The target, thioredoxin: MTDSTPPESTGDGPTTRSPVELTDGTDYDDLLATHDLVLLEFVTSGCGICASMEPVLGAVARSAPGVVATVNAGLVPDLTAEFDVRSVPTLVVLRDGEAVARFDDGFQQADTLVDALEAHAAQ

The starting design, a 90-residue minibinder: QNYYFNEREFREFVGKLSFEELLKNVTDPEYGYEFLINYGAVAGQETSEEADREALRTFERFAESVKDKNVSPAVKNYIDLLVDHYRDKL

The site on thioredoxin is mostly helical, running from Gly48 through Ser52, Pro55 and Val56 to Arg62, with Gly46, Phe107 and Gln109 in nearby loops. All structures and outcomes here are computed, not measured: each change in binding reflects how a model judges that variant's predicted interface.

On the binder's third helix, Tyr33 hydrogen-bonds to target Gln109, Ile37 rests on Phe107, Ala41 meets Gly48, and Gln45 bonds to the backbone of Gly46. On its fifth helix, Tyr78 bonds to the backbone of target Ser52 and lies against Val56 and Phe107. Binder Leu81 and His85 both touch target Pro55, and binder Asp88 forms a salt bridge with Arg62.

## Trial 1: Y33M

What happens when Y33M replaces an aromatic ring on the binder's third helix with a flexible chain?

Prediction: The edit is expected to strengthen binding. Position 33 gives up its hydrogen bond to target Gln109 and settles against Phe107, while binder Gln45 loses its bond to Gly46. Methionine pairs well with aromatic rings, and this contact may be worth more than polar bonds that compete with water. Y33M is carried forward.

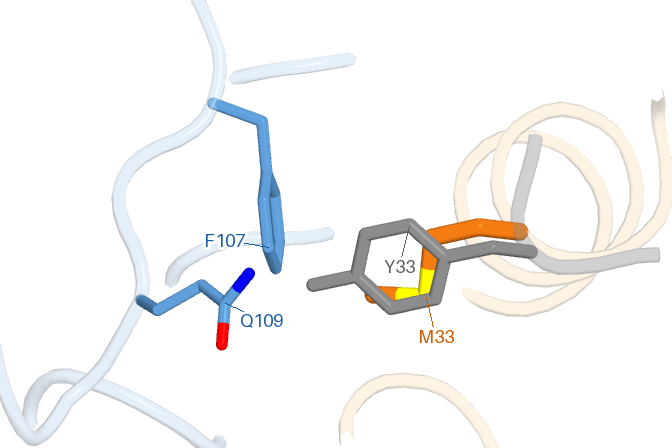
Y33M beside target Phe107 and Gln109, with the old side chain gray, the new one orange and target residues blue. The close-ups each come from a single predicted structure, whose polar contacts are dashed; only those that persist from model to model count as bonds in the text.

## Trial 2: L81Y

How does the binder's fifth helix respond to L81Y?

Prediction: The modelled effect is strongly negative. Leu81 lies against target Pro55, Val56 and Ala59, but with tyrosine the binder cannot be placed reliably. The rigid ring is plausibly too bulky for this patch, though there are no trustworthy new contacts to confirm it. The edit is dropped.

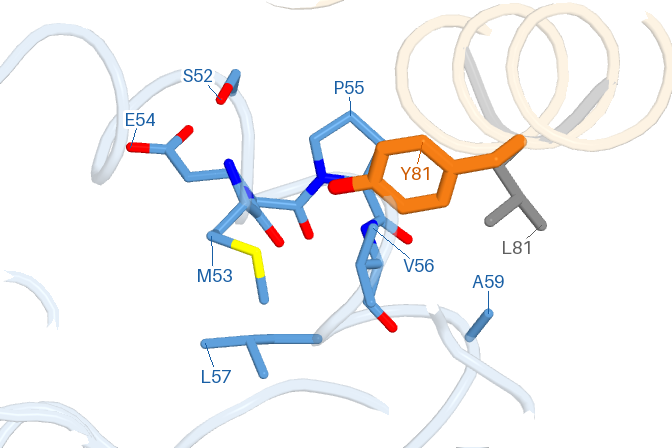
L81Y laid onto the earlier design's pose, with target Ser52 through Leu57 and Ala59.

## Trial 3: A41Q

What does A41Q, a longer, polar side chain on the third helix, do?

Prediction: It is expected to weaken binding greatly. Glutamine touches target Gly48 as alanine does, but the binder shifts. Its Ile37 gains a backbone hydrogen bond to target Ser52, while its Leu81 leaves Ala59 and its Leu82 leaves Pro55. The likely cause is too little room beside Gly48. Ala41 stays.

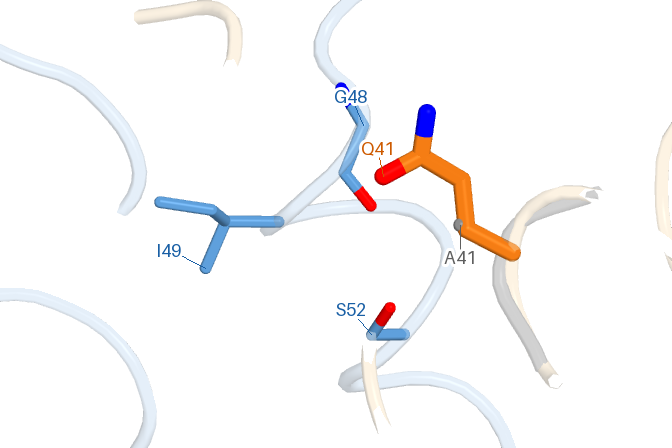
A41Q near target Gly48, Ile49 and Ser52, with the old binder laid onto the new pose.

## Trial 4: M33I

What follows from M33I, which exchanges one nonpolar side chain for another?

Prediction: Computed binding is far weaker than for the best design so far. Met33 reaches target Phe107, whereas isoleucine finds no lasting contact, and binder Tyr78 and Leu82 both lose touch with target Pro55. Isoleucine is shorter and branches near the backbone, so reach and shape seem to matter as well as hydrophobicity. Met33 is retained.

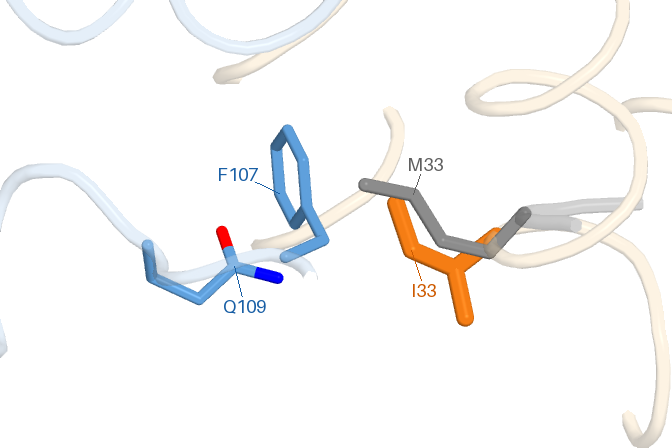
M33I with target Phe107 and Gln109.

## Trial 5: Y78Q/D88S

How does the design fare with two fifth-helix edits, Y78Q/D88S?

Prediction: The predicted effect is large and negative, and no dependable binding arrangement emerges. Binder Tyr78 combines a hydrogen bond to the backbone of target Ser52 with contacts on Pro55, Val56 and Phe107, while Asp88 only grazes target Arg62. Glutamine can hydrogen-bond but lacks the broad ring, making it the likelier cause, although the pair cannot be separated. Neither edit is kept.

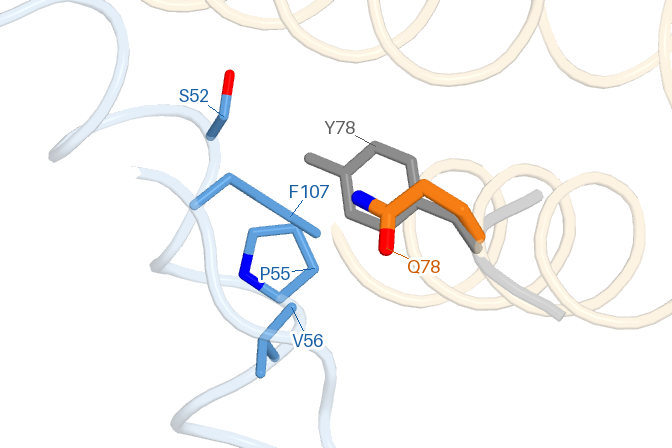
Y78Q among target Ser52, Pro55, Val56 and Phe107.

## Trial 6: D68N/L81E

What if D68N/L81E removes a negative charge from a binder loop and adds one to the fifth helix?

Prediction: Together the edits are predicted to strengthen binding. Position 68 makes no stable target contact before or after. Glu81 keeps leucine's contacts with target Pro55 and Ala59 but not Val56. Its slim carbon stem may supply the packing while its charged tip stays in water. The contacts do not explain the gain, and neither edit can be credited alone. Both are carried forward.

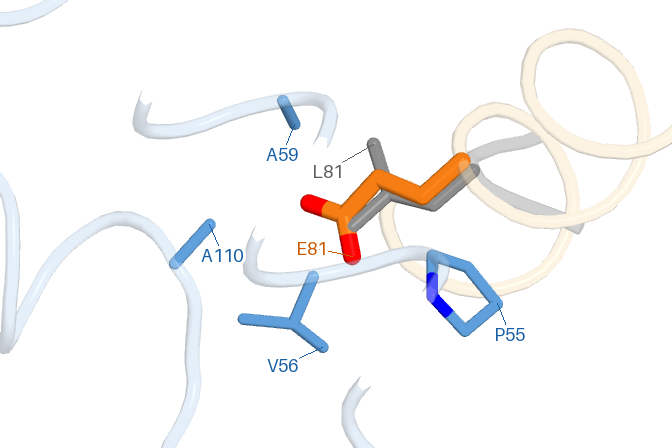
L81E with target Pro55, Val56, Ala59 and Ala110.

## Trial 7: A41G

What comes of A41G, which removes a methyl group from the third helix?

Prediction: The predicted effect is positive. Alanine's contact with target Gly48 disappears, and the backbones of binder Gly41 and Ile37 each gain a hydrogen bond to target Ser52. Glycine usually costs helix stability, but here it may allow a closer approach, which also fits glutamine's poor result. A41G joins the best design so far.

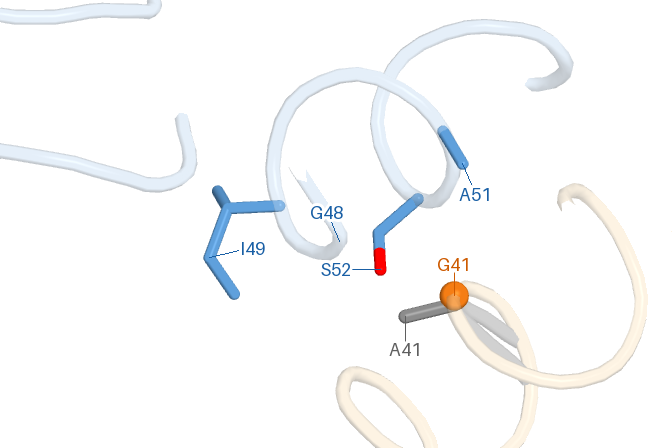
A41G beside target Gly48, Ile49, Ala51 and Ser52.

## Trial 8: V14A

How does V14A, a smaller side chain on the first helix, compare?

Prediction: Modelled binding is essentially unchanged. Neither residue holds a contact with the target. The backbone bonds from binder Ile37 and Gly41 to target Ser52 vanish without evident cost, a caution against attributing the previous gain to those bonds alone. Val14 remains.

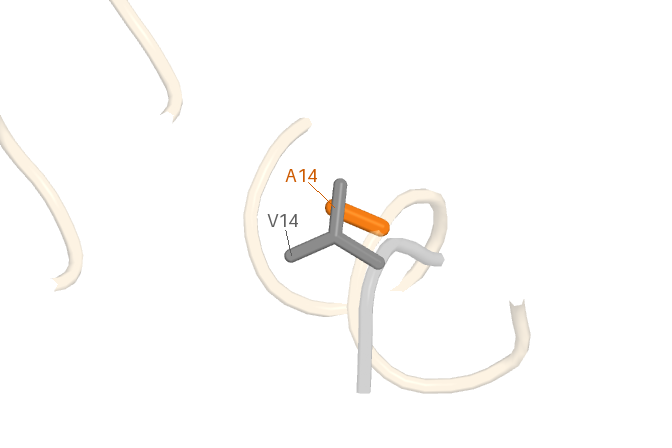
V14A, with no target residue near enough to draw.

## Trial 9: N6T

What is the effect of N6T in a loop near the binder's N-terminus?

Prediction: Binding is predicted to weaken. Neither asparagine nor threonine steadily touches the target, so contacts do not account for this. The two residues prefer different backbone shapes, and an altered loop is one possibility. The design keeps Asn6.

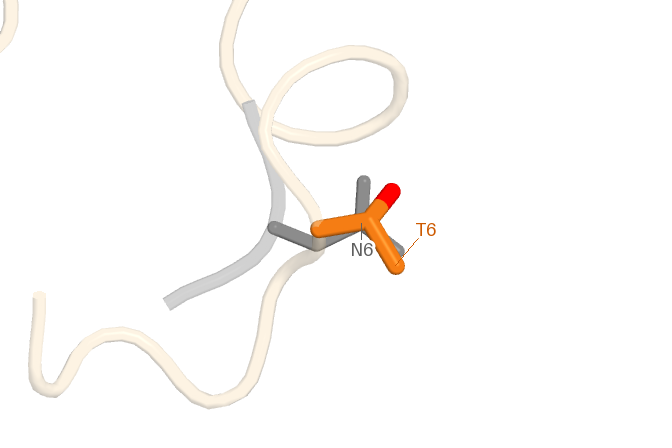
N6T, with no target residue within drawing range.

## Trial 10: E7S

Next door, on the first helix, what does E7S do?

Prediction: The computed effect is negative. Binder Glu7 hydrogen-bonds to the backbone of target Gly48, while serine has no persistent contact. A carboxylate is a good partner for an exposed backbone NH, and serine is probably too short to substitute. Glu7 is retained.

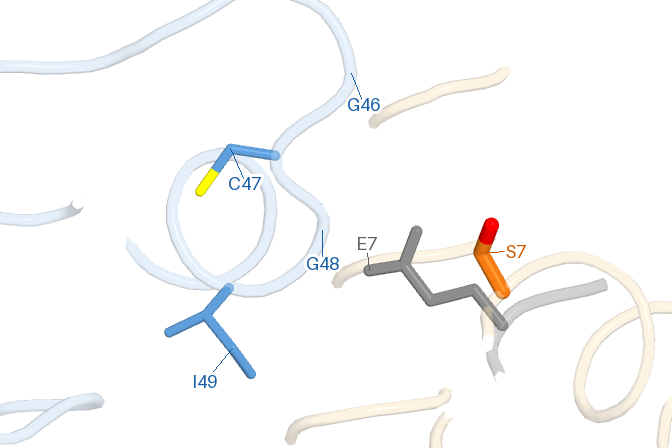
E7S with target Gly46, Cys47, Gly48 and Ile49.

## Trial 11: V75I

What happens when V75I adds one carbon on the fifth helix?

Prediction: The expected effect is neutral. Binder position 75 has no regular partner on the target with either residue, and these similar branched side chains presumably serve the fold equally well. Val75 stays.

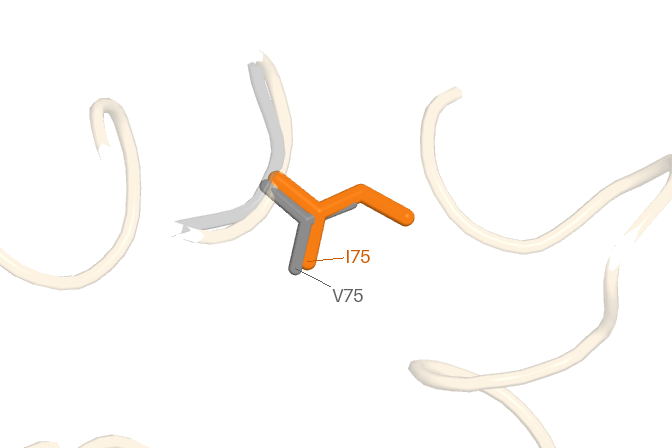
V75I, with no target residue close enough to appear.

## Trial 12: G40A

How does the third helix take the added methyl group of G40A?

Prediction: Predicted binding stays about level. Glycine and alanine both just brush target Ser52, although binder Tyr78 loses its contact with Pro55. Position 40 appears to have room for a methyl group but little use for it. The edit is not adopted.

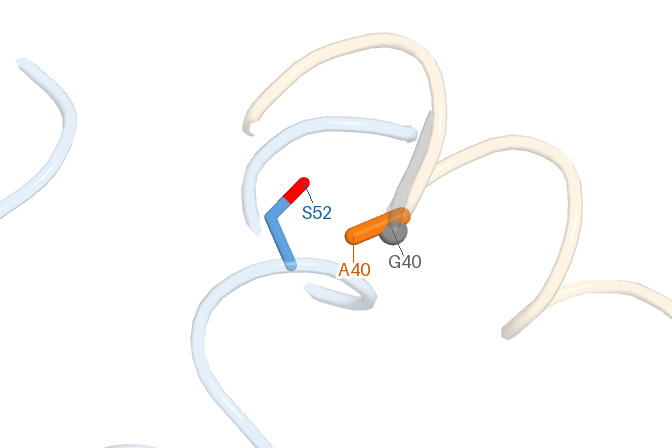
G40A next to target Ser52.

## Trial 13: L82I

What results from L82I, which moves a side-chain branch on the fifth helix?

Prediction: Little change in binding is expected. Isoleucine keeps leucine's contact with target Pro55, while binder Tyr78 parts from Pro55 and binder His85 from Glu54. A nonpolar residue of the same size seems adequate against the proline ring. Leu82 remains.

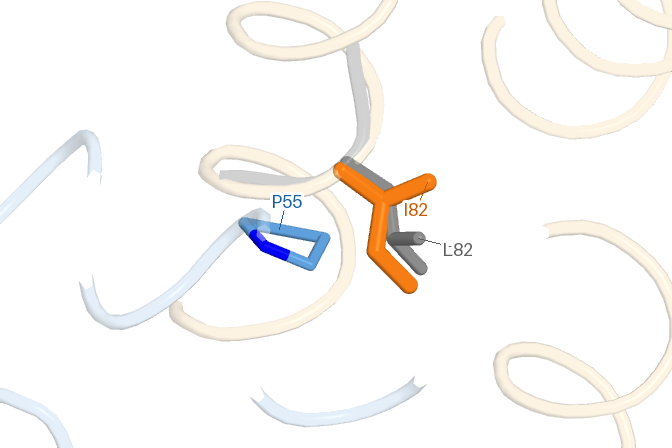
L82I beside target Pro55.

## Trial 14: G44L/L82W

What about G44L/L82W, enlarging residues on the third and fifth helices?

Prediction: The pair is predicted to weaken binding sharply. Binder Gly44 skims target Ala51, but Leu44 holds no contact; Trp82 still meets target Pro55. Binder Glu7 and Gly41 lose their hydrogen bonds to Gly48 and Ser52, and binder His85 leaves Glu54. Added bulk may hold the surfaces apart, though either edit could be responsible. Both are discarded.

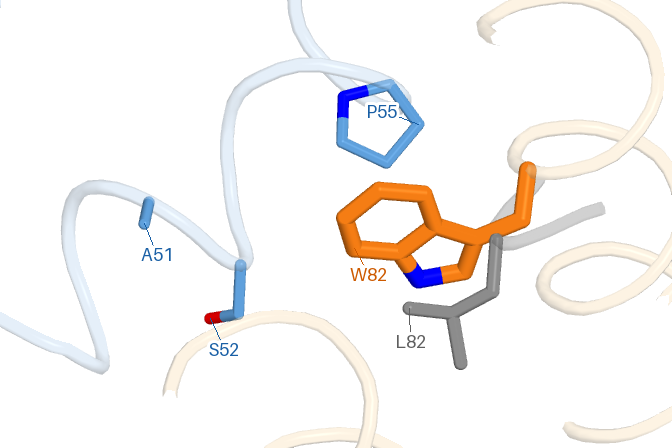
L82W with target Ala51, Ser52 and Pro55.

## Trial 15: N77S

How does N77S, a shorter polar residue on the fifth helix, fare?

Prediction: Computed binding is much the same. Binder Asn77 has only a glancing contact with target Asp111, and serine has no steady one, suggesting that this edge of the interface contributes little. Asn77 is kept.

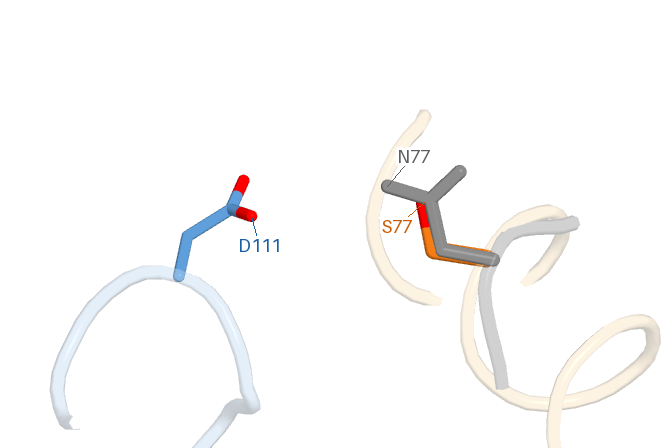
N77S near target Asp111.

## Trial 16: E7Q/E81D

What happens when E7Q/E81D neutralizes a glutamate on the first helix and shortens one on the fifth?

Prediction: The predicted effect is strongly negative, and the binder docks differently. Its residue 7 leaves target Gly48 to hydrogen-bond with target Asp84 and the backbone of target Ala81. Its residue 81 trades target Pro55 and Ala59 for Gly74 and Leu75. The charge at 7, the length at 81, or both may help hold the original arrangement. Neither edit is carried forward.

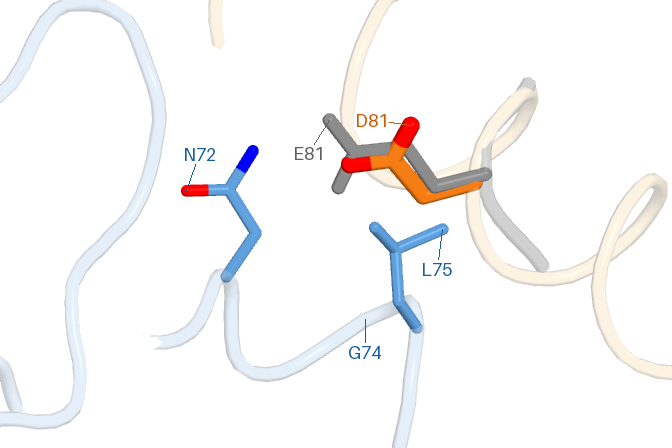
E81D with target Asn72, Gly74 and Leu75, the old binder laid onto the new pose.

## The resulting design

The best design overall comes from trial 7 and carries Y33M/A41G/D68N/L81E. It is predicted to bind far better than the start, and its interface is modelled with confidence.

Its sequence: QNYYFNEREFREFVGKLSFEELLKNVTDPEYGMEFLINYGGVAGQETSEEADREALRTFERFAESVKNKNVSPAVKNYIDELVDHYRDKL

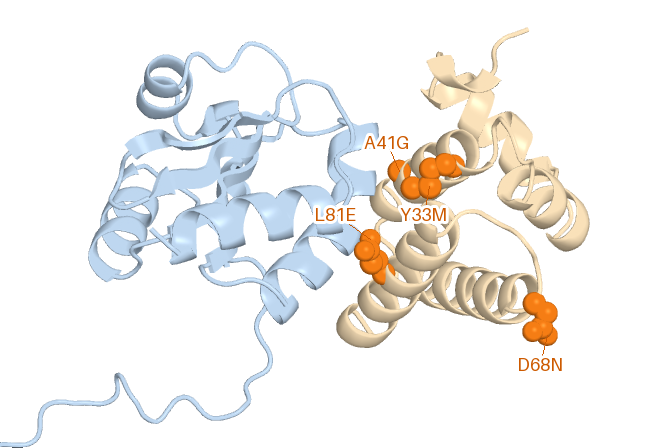
The whole final complex, with the target pale blue, the binder pale orange and side chains that differ from the start as orange spheres.

## What does this target want from a binder?

On the binder's third helix, the predictions favor nonpolar side chains that reach target Phe107: Ile37 and a flexible Met33, which does better than tyrosine or isoleucine. They favor glycine at 41, where the helix passes target Gly48 and Ser52. Nearby, the long polar side chains of binder Glu7 and Gln45 bond to the target backbone at Gly48 and Gly46.

On the fifth helix, the favored design surrounds target Pro55 with Tyr78, Glu81, Leu82 and His85. Tyr78 supplies both a ring and a hydrogen bond, and position 82 accepts leucine or isoleucine. Glutamate appears to suit 81, though it is tested only alongside D68N. Binder Asp84 and Asp88 form salt bridges with target Arg62.

The predictions argue against bulk such as glutamine at binder position 41 or tyrosine at 81, and against serine at 7 or threonine at 6. They also disfavor Y78Q/D88S, G44L/L82W and E7Q/E81D, each judged only as a pair. Overall, they favor a binder that stays small where the backbones meet and uses longer side chains where there is a gap to cross.